Q: The target is the ASCH domain-containing protein from Tupanvirus, a giant virus. Target sequence: MKIWEKSIQNPSETPWADWIICGKKIWEGRLYRDDWTNVRVGDIIIFKYDNNNKNFKVVVTDLKYFIDFGEAFNTLGMGLVPVEGISVEDVVTFYKKYYSEADTIKYGVVAVGVKLL
The binder is a three-helix minibinder of 83 residues. Starting sequence: MTLEELDAALDRLEEIIDNTGEEEEDRRHLERALAEAFERRDAARDGGGEERARVTEEVREELRQIIRSINEANDERRARRAQ

This is the structural model for those sequences.
Amino acid sequence: MKIWEKSIQNPSETPWADWIICGKKIWEGRLYRDDWTNVRVGDIIIFKYDNNNKNFKVVVTDLKYFIDFGEAFNTLGMGLVPVEGISVEDVVTFYKKYYSEADTIKYGVVAVGVKLL
Amino acid sequence: MTLEELDAALDRLEEIIDNTGEEEEDRRHLERALAEAFERRDAARDGGGEERARVTEEVREELRQIIRSINEANDERRARRAQ
């Protein structure tokens, strides 16, 4: 069991951190690269946001793999992006703000199942 | 997808398979599928341009199937442990 420290974004349109904290979002999507290739079920992640002024902890409950965020959303739905009626095209657009299409093709996606501690 | 990107994707799946499914039969099945994908990638590397592109796209589709199988195996393992 390892403890990881990672950043997470919380913008008003897509409050990724708040969605995990309130329980609506149970899957955190990341590119399968760097430290994310070493995360294991049972590990703890400390997520920092708001310029590191806030944090919360999760336990990793699951790992699922996808070729891109569109397939991740088609499979995981609101557990990944808890917005009613959102299209997969809009979801992919949200993730393009953080990850280029080229990097997404190169690395693929890991959806990390999370439970608030 | 370039051949170099395909190589990186195959290496990624090998690592993922090593970290999934503790059942030897599940791991062996995934490892065999991956080994076949590596062999076809090697053949594409030796082939000419149009054949290389065709085989690369076929291996890409095999990657999608292997990924789906990995997720399914993990789901079955978790369901058994929950019982």
């Amino acid at each position: 069991m390892k403890i990881w420290e990672k950043s997470i974004q919380n913008p008003s349109e897509t409050p990724w951190a708040d969605w995990i904290i309130c329980g609506k979002k149970i899957w955190e999507g990341r590119l399968y690269r760097d430290d994310w290739t070493n995360v294991r079920v049972g590990d703890i992640i400390i997520f920092k946001y708001d310029n590191n002024n806030k944090n919360f902890k999760v336990v990793v409950t699951d790992l699922k793999y996808f070729i891109d965020f569109g397939e991740a959303f088609n499979t995981l739905g609101m557990g990944l992006v808890p917005v009613e009626g959102i299209s997969v095209e809009d979801v992919v657009t949200f993730y393009k703000k953080y990850y280029s299409e080229a990097d997404t093709i190169k690395y693929g996606v890991v959806a990390v199942g999370v439970k608030l501690l | 997808m370039t051949l170099e990107e395909l190589d990186a994707a195959l290496d990624r799946l090998e690592e993922i398979i090593d970290n999934t499914g503790e059942e030897e039969e599940d791991r062996r099945h995934l490892e065999r599928a991956l080994a076949e994908a590596f062999e076809r990638r090697d053949a594409a590397r030796d082939g000419g341009g149009e054949e290389r592109a065709r085989v690369t796209e076929e291996v890409r589709e095999e990657l999608r199937q292997i990924i789906r199988s990995i997720n399914e195996a993990n789901d079955e393992r978790r369901a058994r442990r929950a019982q």
Where does the binder sit, and how firm is that knowledge?

A: Helices 1 and 3 of the binder face the target, and helix 2 mostly stays away. On the target, the site centers on the strand from Asp62 to Phe66, with Tyr32, Arg40, Ile67 and Glu71 nearby and a helix end around Ile105, Lys106 and Tyr107. It therefore mixes exposed aromatic rings with charges of both signs. At the start, binder Ile16, Ile67 and Ile70 rest on target Tyr65, binder Arg64 pairs with target Glu71, and binder Arg78 pairs with target Asp62. Structures and outcomes alike are computed, not measured, so whether any of these designs really binds is unknown.

Q: Take F38R first, in helix 2, with the starting design as the current lead. Does it improve predicted binding?

A: Yes, the predicted binding is better, and Arg38 is carried forward. Neither the old phenylalanine nor the new arginine has a steady contact with the target. The edit swaps a greasy aromatic side chain for a charged one away from the interface, and the contacts don't explain the gain.

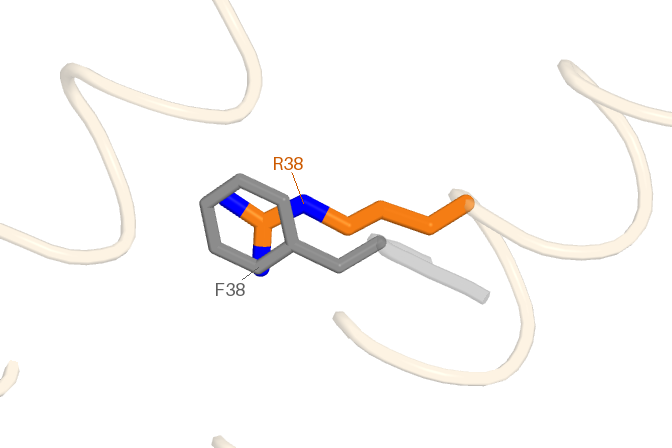
Close-up of F38R, old side chain in gray and new one in orange, with no target residue (blue in these views) near enough to be drawn. These views use one predicted model apiece and draw its polar contacts as dashes; the description keeps to bonds found in a majority of the models.

Q: Next is R60K, near the start of helix 3. Does it make this a weaker binder?

A: Not weaker by the prediction, just equivalent, so the current lead keeps Arg60. That arginine lies against target Ile67, while Lys60 only grazes it. Both side chains are long and positively charged, which may be why so little changes.

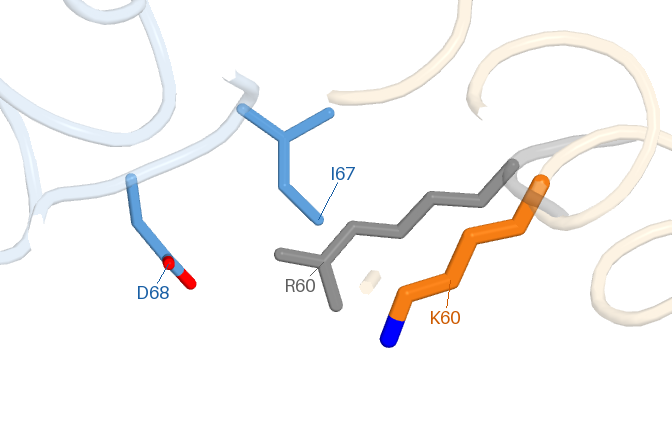
Close-up of R60K, with target Ile67 and Asp68.

Q: Now I16T, in the middle of helix 1. Should it be avoided?

A: Yes, predicted binding drops, and Ile16 stays. The isoleucine covers two target rings, Tyr32 and Tyr65, whereas Thr16 keeps only Tyr65. Neighboring binder Arg12 also loses its hydrogen bond to the backbone of target Lys106. A likely reason is that threonine, smaller and more polar, offers the rings less nonpolar surface.

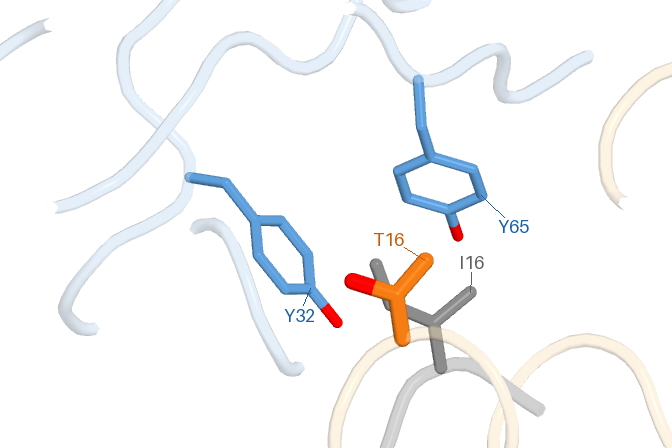
Close-up of I16T, with target Tyr32 and Tyr65.

Q: R12N, one turn earlier in helix 1: keep or toss, binding-wise?

A: Keep; the model expects better binding, and Asn12 joins the current lead. Arg12 lies on target Tyr32 and Tyr107 and hydrogen-bonds to the backbone of Lys106 and Tyr107. Asn12 holds on to Tyr107 alone, through both packing and the backbone hydrogen bond. Elsewhere, binder Ile67 loses its contact with target Ile67. The tally of contacts shrinks, so it can't account for the improvement. It does show that a longer list of contacts need not mean a better prediction.

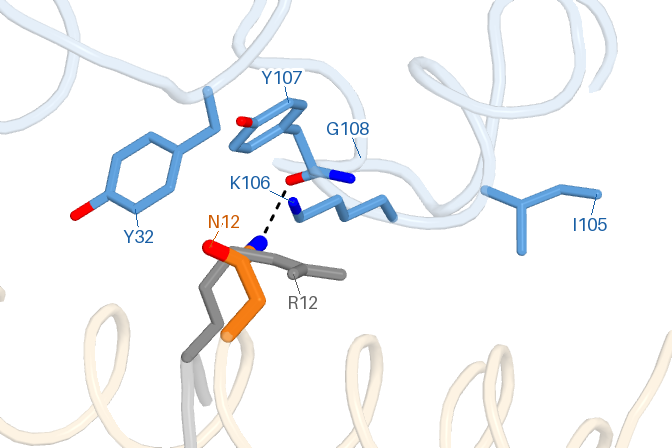
Close-up of R12N, with target Tyr32, Ile105, Lys106, Tyr107 and Gly108.

Q: Assess E31R, in helix 2. Is it likely to gain or lose affinity?

A: Likely neither; the predicted affinity holds, and Glu31 stays. Neither side chain has a steady contact with the target, so even a full reversal of charge has little to act on there. The one change noted is at binder Arg78, which now lies close to the like-charged target Lys64.

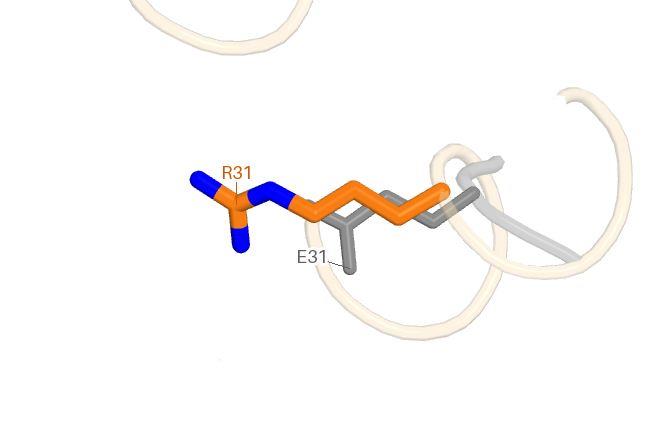
Close-up of E31R, with no target residue near enough to be drawn.

Q: R78W, toward the end of helix 3: does this variant improve on the current lead?

A: No, predicted binding declines, and Arg78 is kept. The arginine lies along target Asp62 and forms a salt bridge with it. Trp78 gives up both and rests on target Val41 instead. Helix 1 picks up some hydrogen bonds, from binder Asn12 to the Lys106 backbone, Glu15 to Thr37 and Asn19 to Arg40, though Asn12 no longer packs against Tyr107. The probable cost is the lost charge pair, since tryptophan carries no charge to offer an aspartate.

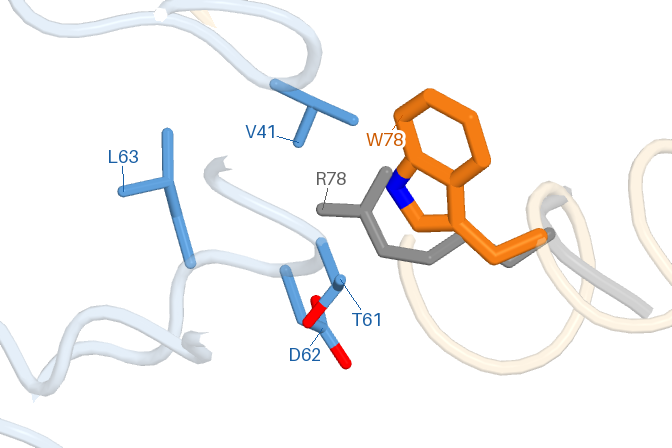
Close-up of R78W, with target Val41, Thr61, Asp62 and Leu63.

Q: M1L, in the loop at the very start of the chain. Does it weaken the binder?

A: Not weaker, and not stronger either: the two are predicted to be level, so Met1 stays. Methionine and leucine each make only slight contact with target Ile105, and both are nonpolar, so a similar result is unsurprising. Binder Asn19 gains packing on target Arg40, and binder Thr20 gains packing on Tyr65, without any visible benefit to the prediction.

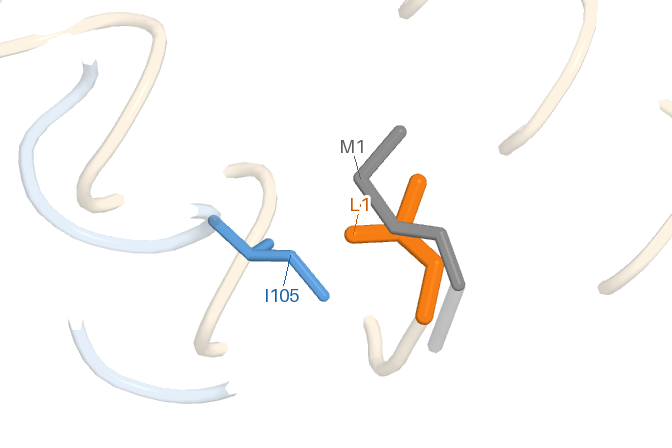
Close-up of M1L, with target Ile105.

Q: Two edits come together here, L13V and I16V, both in helix 1. Should the pair be avoided?

A: No, the pair is predicted to boost binding, and both valines are carried forward. Position 13 has no steady target contact before or after. Val16 still covers Tyr32 and Tyr65, just as Ile16 does, so the nonpolar cover that I16T cuts back is intact here. Binder Thr20 again gains packing on Tyr65, but the same gain comes with no improvement in M1L. The contacts leave the result largely unexplained, and nothing separates one valine's share from the other's.

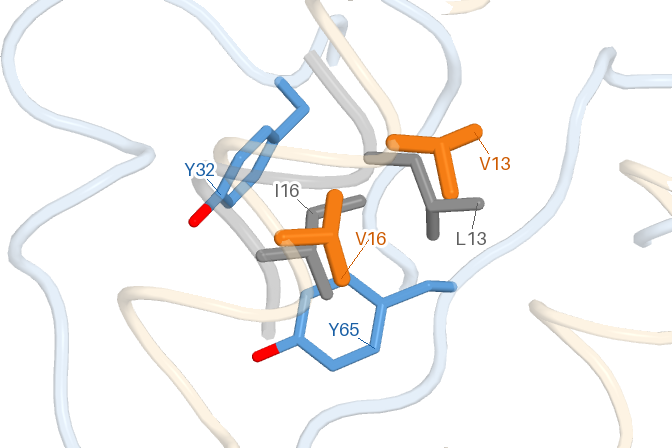
Close-up of L13V and I16V, with target Tyr32 and Tyr65.

Q: N71L, in helix 3: keep or toss?

A: Toss; predicted binding is far worse, and Asn71 stays. In the current lead, Asn71 lies against target Lys64 and its side chain hydrogen-bonds to the backbone of Tyr65. With Leu71, the model no longer settles on a reliable placement for the binder, so there are no new contacts to compare. The likely problem is that leucine's side chain cannot form a hydrogen bond at all.

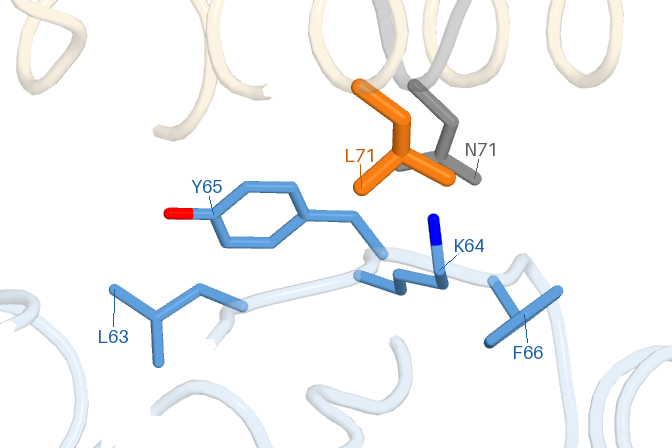
Close-up of N71L, with target Leu63, Lys64, Tyr65 and Phe66.

Q: Another pair in helix 3: I67A with N71H. Is affinity likely to rise or fall?

A: Likely to fall, and by a wide margin in the prediction; neither edit is kept. His71 retains the hydrogen bond to the Tyr65 backbone and the packing on Lys64, and adds Tyr65 and Phe66. Ala67, by contrast, has only a light touch on Tyr65, where Ile67 packs properly. In helix 1, contacts shift: Asn12 trades Tyr107 for Tyr32 and Tyr65, Val13 reaches Tyr65, Asn19 loses a hydrogen bond to Tyr32, and Thr20 leaves Tyr65. Alanine's small side chain is a plausible culprit, but the pair is never split, so histidine may share the blame.

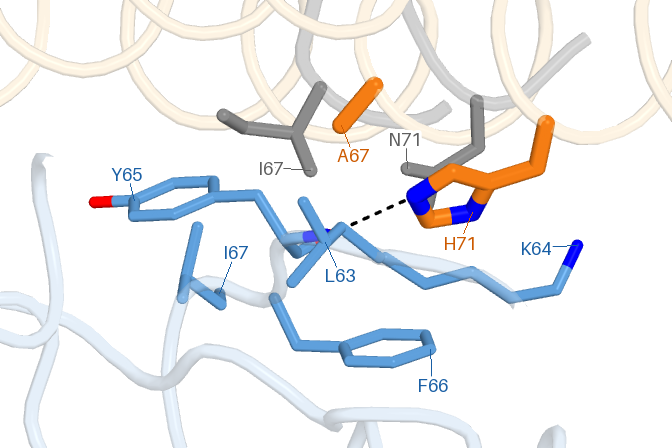
Close-up of I67A and N71H, with target Leu63, Lys64, Tyr65, Phe66 and Ile67.

Q: I67L, at the same helix 3 position but alone. Does it improve binding over the current lead?

A: Yes, binding is predicted to improve, and Leu67 enters the current lead. Ile67 packs on target Tyr65 only, whereas Leu67 packs on Tyr65, Phe66 and Ile67. All three are nonpolar or aromatic, so the wider greasy contact is a reasonable explanation, and here a single edit isolates the effect.

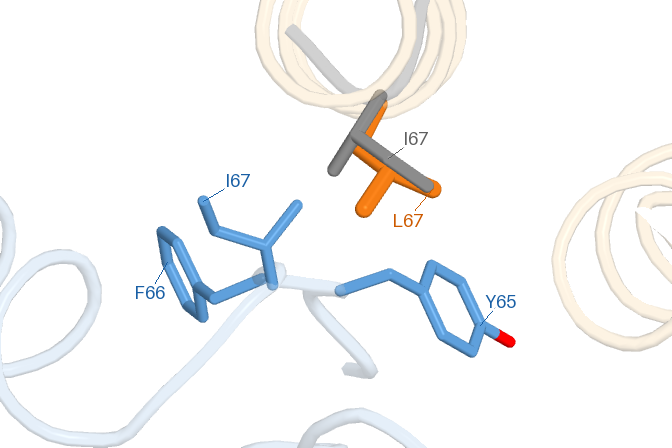
Close-up of I67L, with target Tyr65, Phe66 and Ile67.

Q: N74D, further along helix 3. Does it make a weaker binder?

A: No, only an equivalent one by the prediction, so Asn74 remains. The asparagine lightly touches target Leu63 and Tyr65. Asp74 instead brings a negative charge close to target Asp62, which is also negative. That looks unhelpful on paper, yet no penalty shows, perhaps because the original contact is so slight.

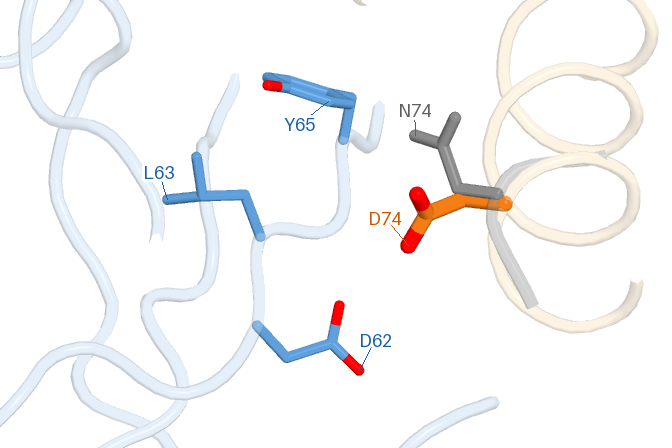
Close-up of N74D, with target Asp62, Leu63 and Tyr65.

Q: N71L again, now beside Leu67. Should it be avoided in this setting too?

A: Yes, the predicted drop is again large, and Asn71 stays. As before, the contacts to Lys64 and to the Tyr65 backbone have no replacement, because the model finds no dependable placement for the binder. The better packing at position 67 doesn't rescue it, which fits the idea that a polar side chain is needed at 71.

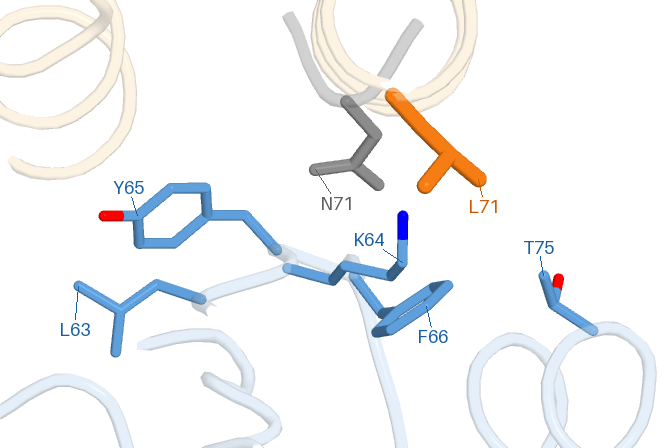
Close-up of N71L beside Leu67, with target Leu63, Lys64, Tyr65, Phe66 and Thr75.

Q: Four edits at once: E15L in helix 1, D26E and D46G in helix 2, and G47Y in the loop after it. Keep or toss?

A: Keep; predicted binding improves, and all four are carried forward. Only position 15 meets the target: Glu15 packs on Tyr32, and Leu15 packs on both Tyr32 and Thr37. Positions 26, 46 and 47 have no steady target contact in either version. Binder Arg60 also regains packing on Ile67. An uncharged, nonpolar leucine plausibly suits the tyrosine ring better, but the four are never tested apart, so the credit can't be assigned.

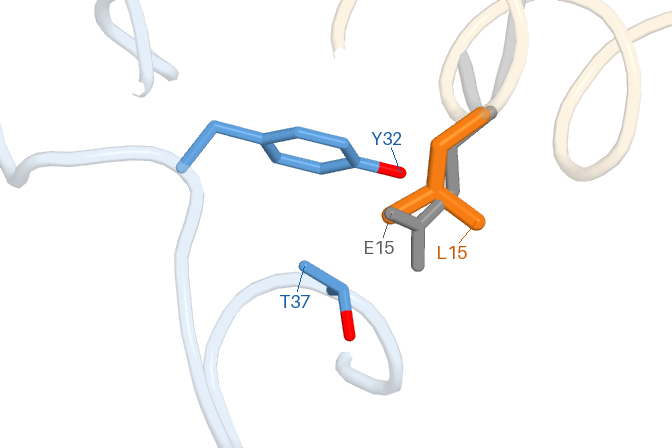
Close-up of E15L, with target Tyr32 and Thr37.

Q: Four more, all in helix 3: R60K, L63R, L67V and N71S. Is affinity likely to be gained or lost?

A: Lost, and heavily, according to the prediction; none is kept. Lys60 drops both the packing on Ile67 and the salt bridge with Asp68 that Arg60 makes. Arg63 gains packing on Ile67 and a hydrogen bond to the Ile105 backbone, where Leu63 has only slight contact. Val67 keeps all three partners of Leu67. Ser71 keeps the hydrogen bond to the Tyr65 backbone but no longer packs on Lys64. The lost charge pair and the smaller side chain at 71 may both contribute, but the set can't be untangled.

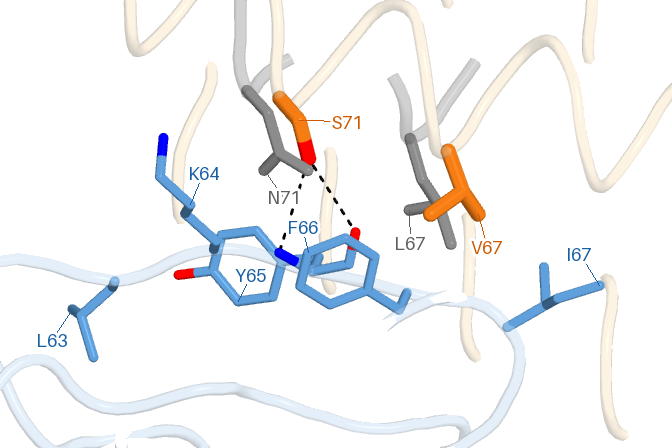
Close-up of L67V and N71S, with target Leu63, Lys64, Tyr65, Phe66 and Ile67.

Q: G21P, in the loop after helix 1, together with R41H in helix 2. Does the pair improve binding?

A: No, it comes out on a par with the current lead, which stays unchanged. None of the side chains involved, old or new, has a steady target contact. Arg60 loses its packing on Ile67, yet the prediction barely moves, so that contact seems to matter little by itself.

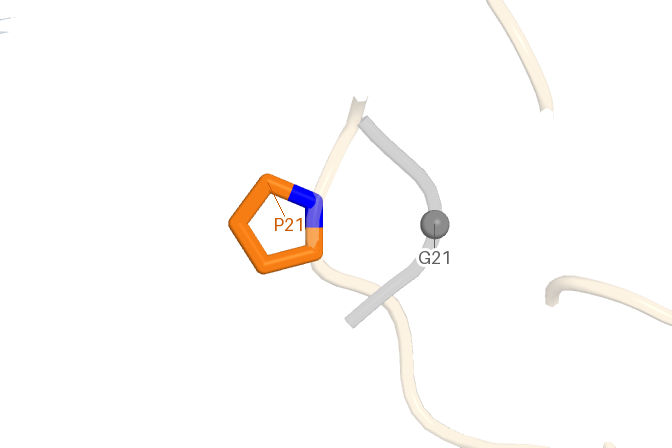
Close-up of G21P, with no target residue near enough to be drawn.

Q: E31R once more, on the updated lead. Is it a weaker binder now?

A: No, the prediction is level again, and Glu31 stays. Neither side chain has a steady contact with the target, and no other contact changes. The same answer on two different leads suggests that this site is simply too remote to matter much.

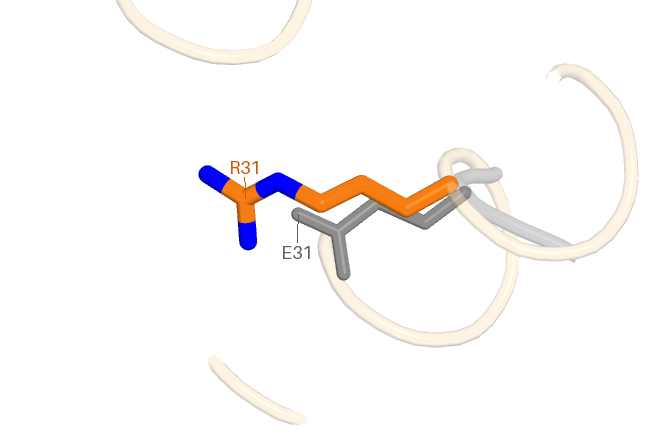
Close-up of E31R on the updated lead, with no target residue near enough to be drawn.

Q: Four edits across two helices: E5Y, N12Y and V16I in helix 1, and L67I in helix 3. Should they be avoided?

A: As a set, yes; predicted binding drops, and the current lead stands. Tyr5 packs on Ile105, which Glu5 only brushes. Tyr12 adds much more, packing on Tyr32, Phe66, Tyr107 and Gly108, with hydrogen bonds to the backbone of Phe66 and Val109. Ile16 matches Val16. Against that, Ile67 gives up Phe66, Met1 leaves Ile105, and binder Arg68 loses its salt bridge with Glu71. Those losses may outweigh the gains, though no single edit can be blamed.

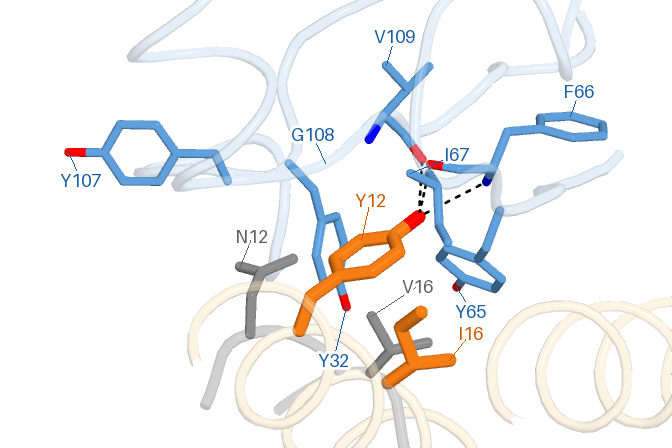
Close-up of N12Y and V16I, with target Tyr32, Tyr65, Phe66, Ile67, Tyr107, Gly108 and Val109.

Q: Which design finishes best, then?

A: The one carrying F38R, R12N, L13V, I16V, I67L, E15L, D26E, D46G and G47Y. It is predicted to be far better than the start, with a confidently modelled interface. Final sequence: MTLEELDAALDNVELVIDNTGEEEEERRHLERALAEARERRDAARGYGGEERARVTEEVREELRQILRSINEANDERRARRAQ

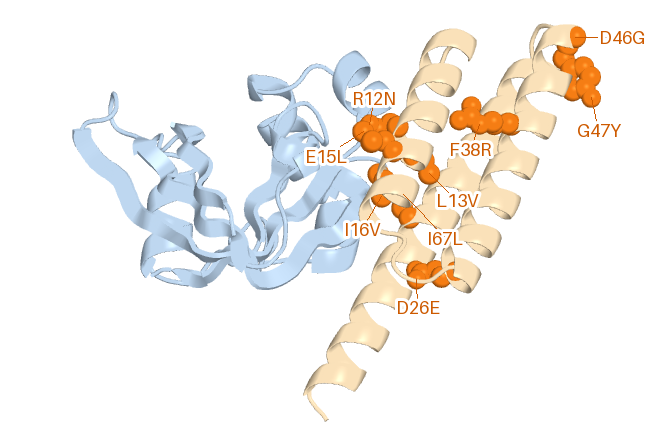
The whole final complex, target in pale blue and binder in pale orange, with the side chains that differ from the start as orange spheres.

Q: What does this target want from a binder?

A: The predictions favor a greasy center framed by polar and charged contacts. Position 67 wants a bulky nonpolar side chain against Tyr65, Phe66 and Ile67; leucine beats isoleucine when tested alone, and alanine appears only in a failing pair. Position 16 wants a nonpolar residue such as valine or isoleucine over Tyr32 and Tyr65, not threonine. Leucine at 15 looks suitable beside Tyr32, though it arrives with three other edits.

Position 71 wants asparagine, which reaches the Tyr65 backbone. Leucine fails there twice, and histidine and serine keep that bond but occur only in failing combinations. Position 78 wants arginine to pair with Asp62, not tryptophan. Arg64 and Arg68, both paired with Glu71 in the final model, are sensible to keep, though neither is tested directly. At position 12, asparagine is favored over arginine despite making fewer contacts, and tyrosine remains unresolved.

Position 60 tolerates lysine when that edit is made alone, and position 31 accepts either charge. What to avoid, then, is trimming the nonpolar cover over the tyrosines, losing the polar side chain at 71 or the positive charge at 78, and judging a variant by its number of contacts alone.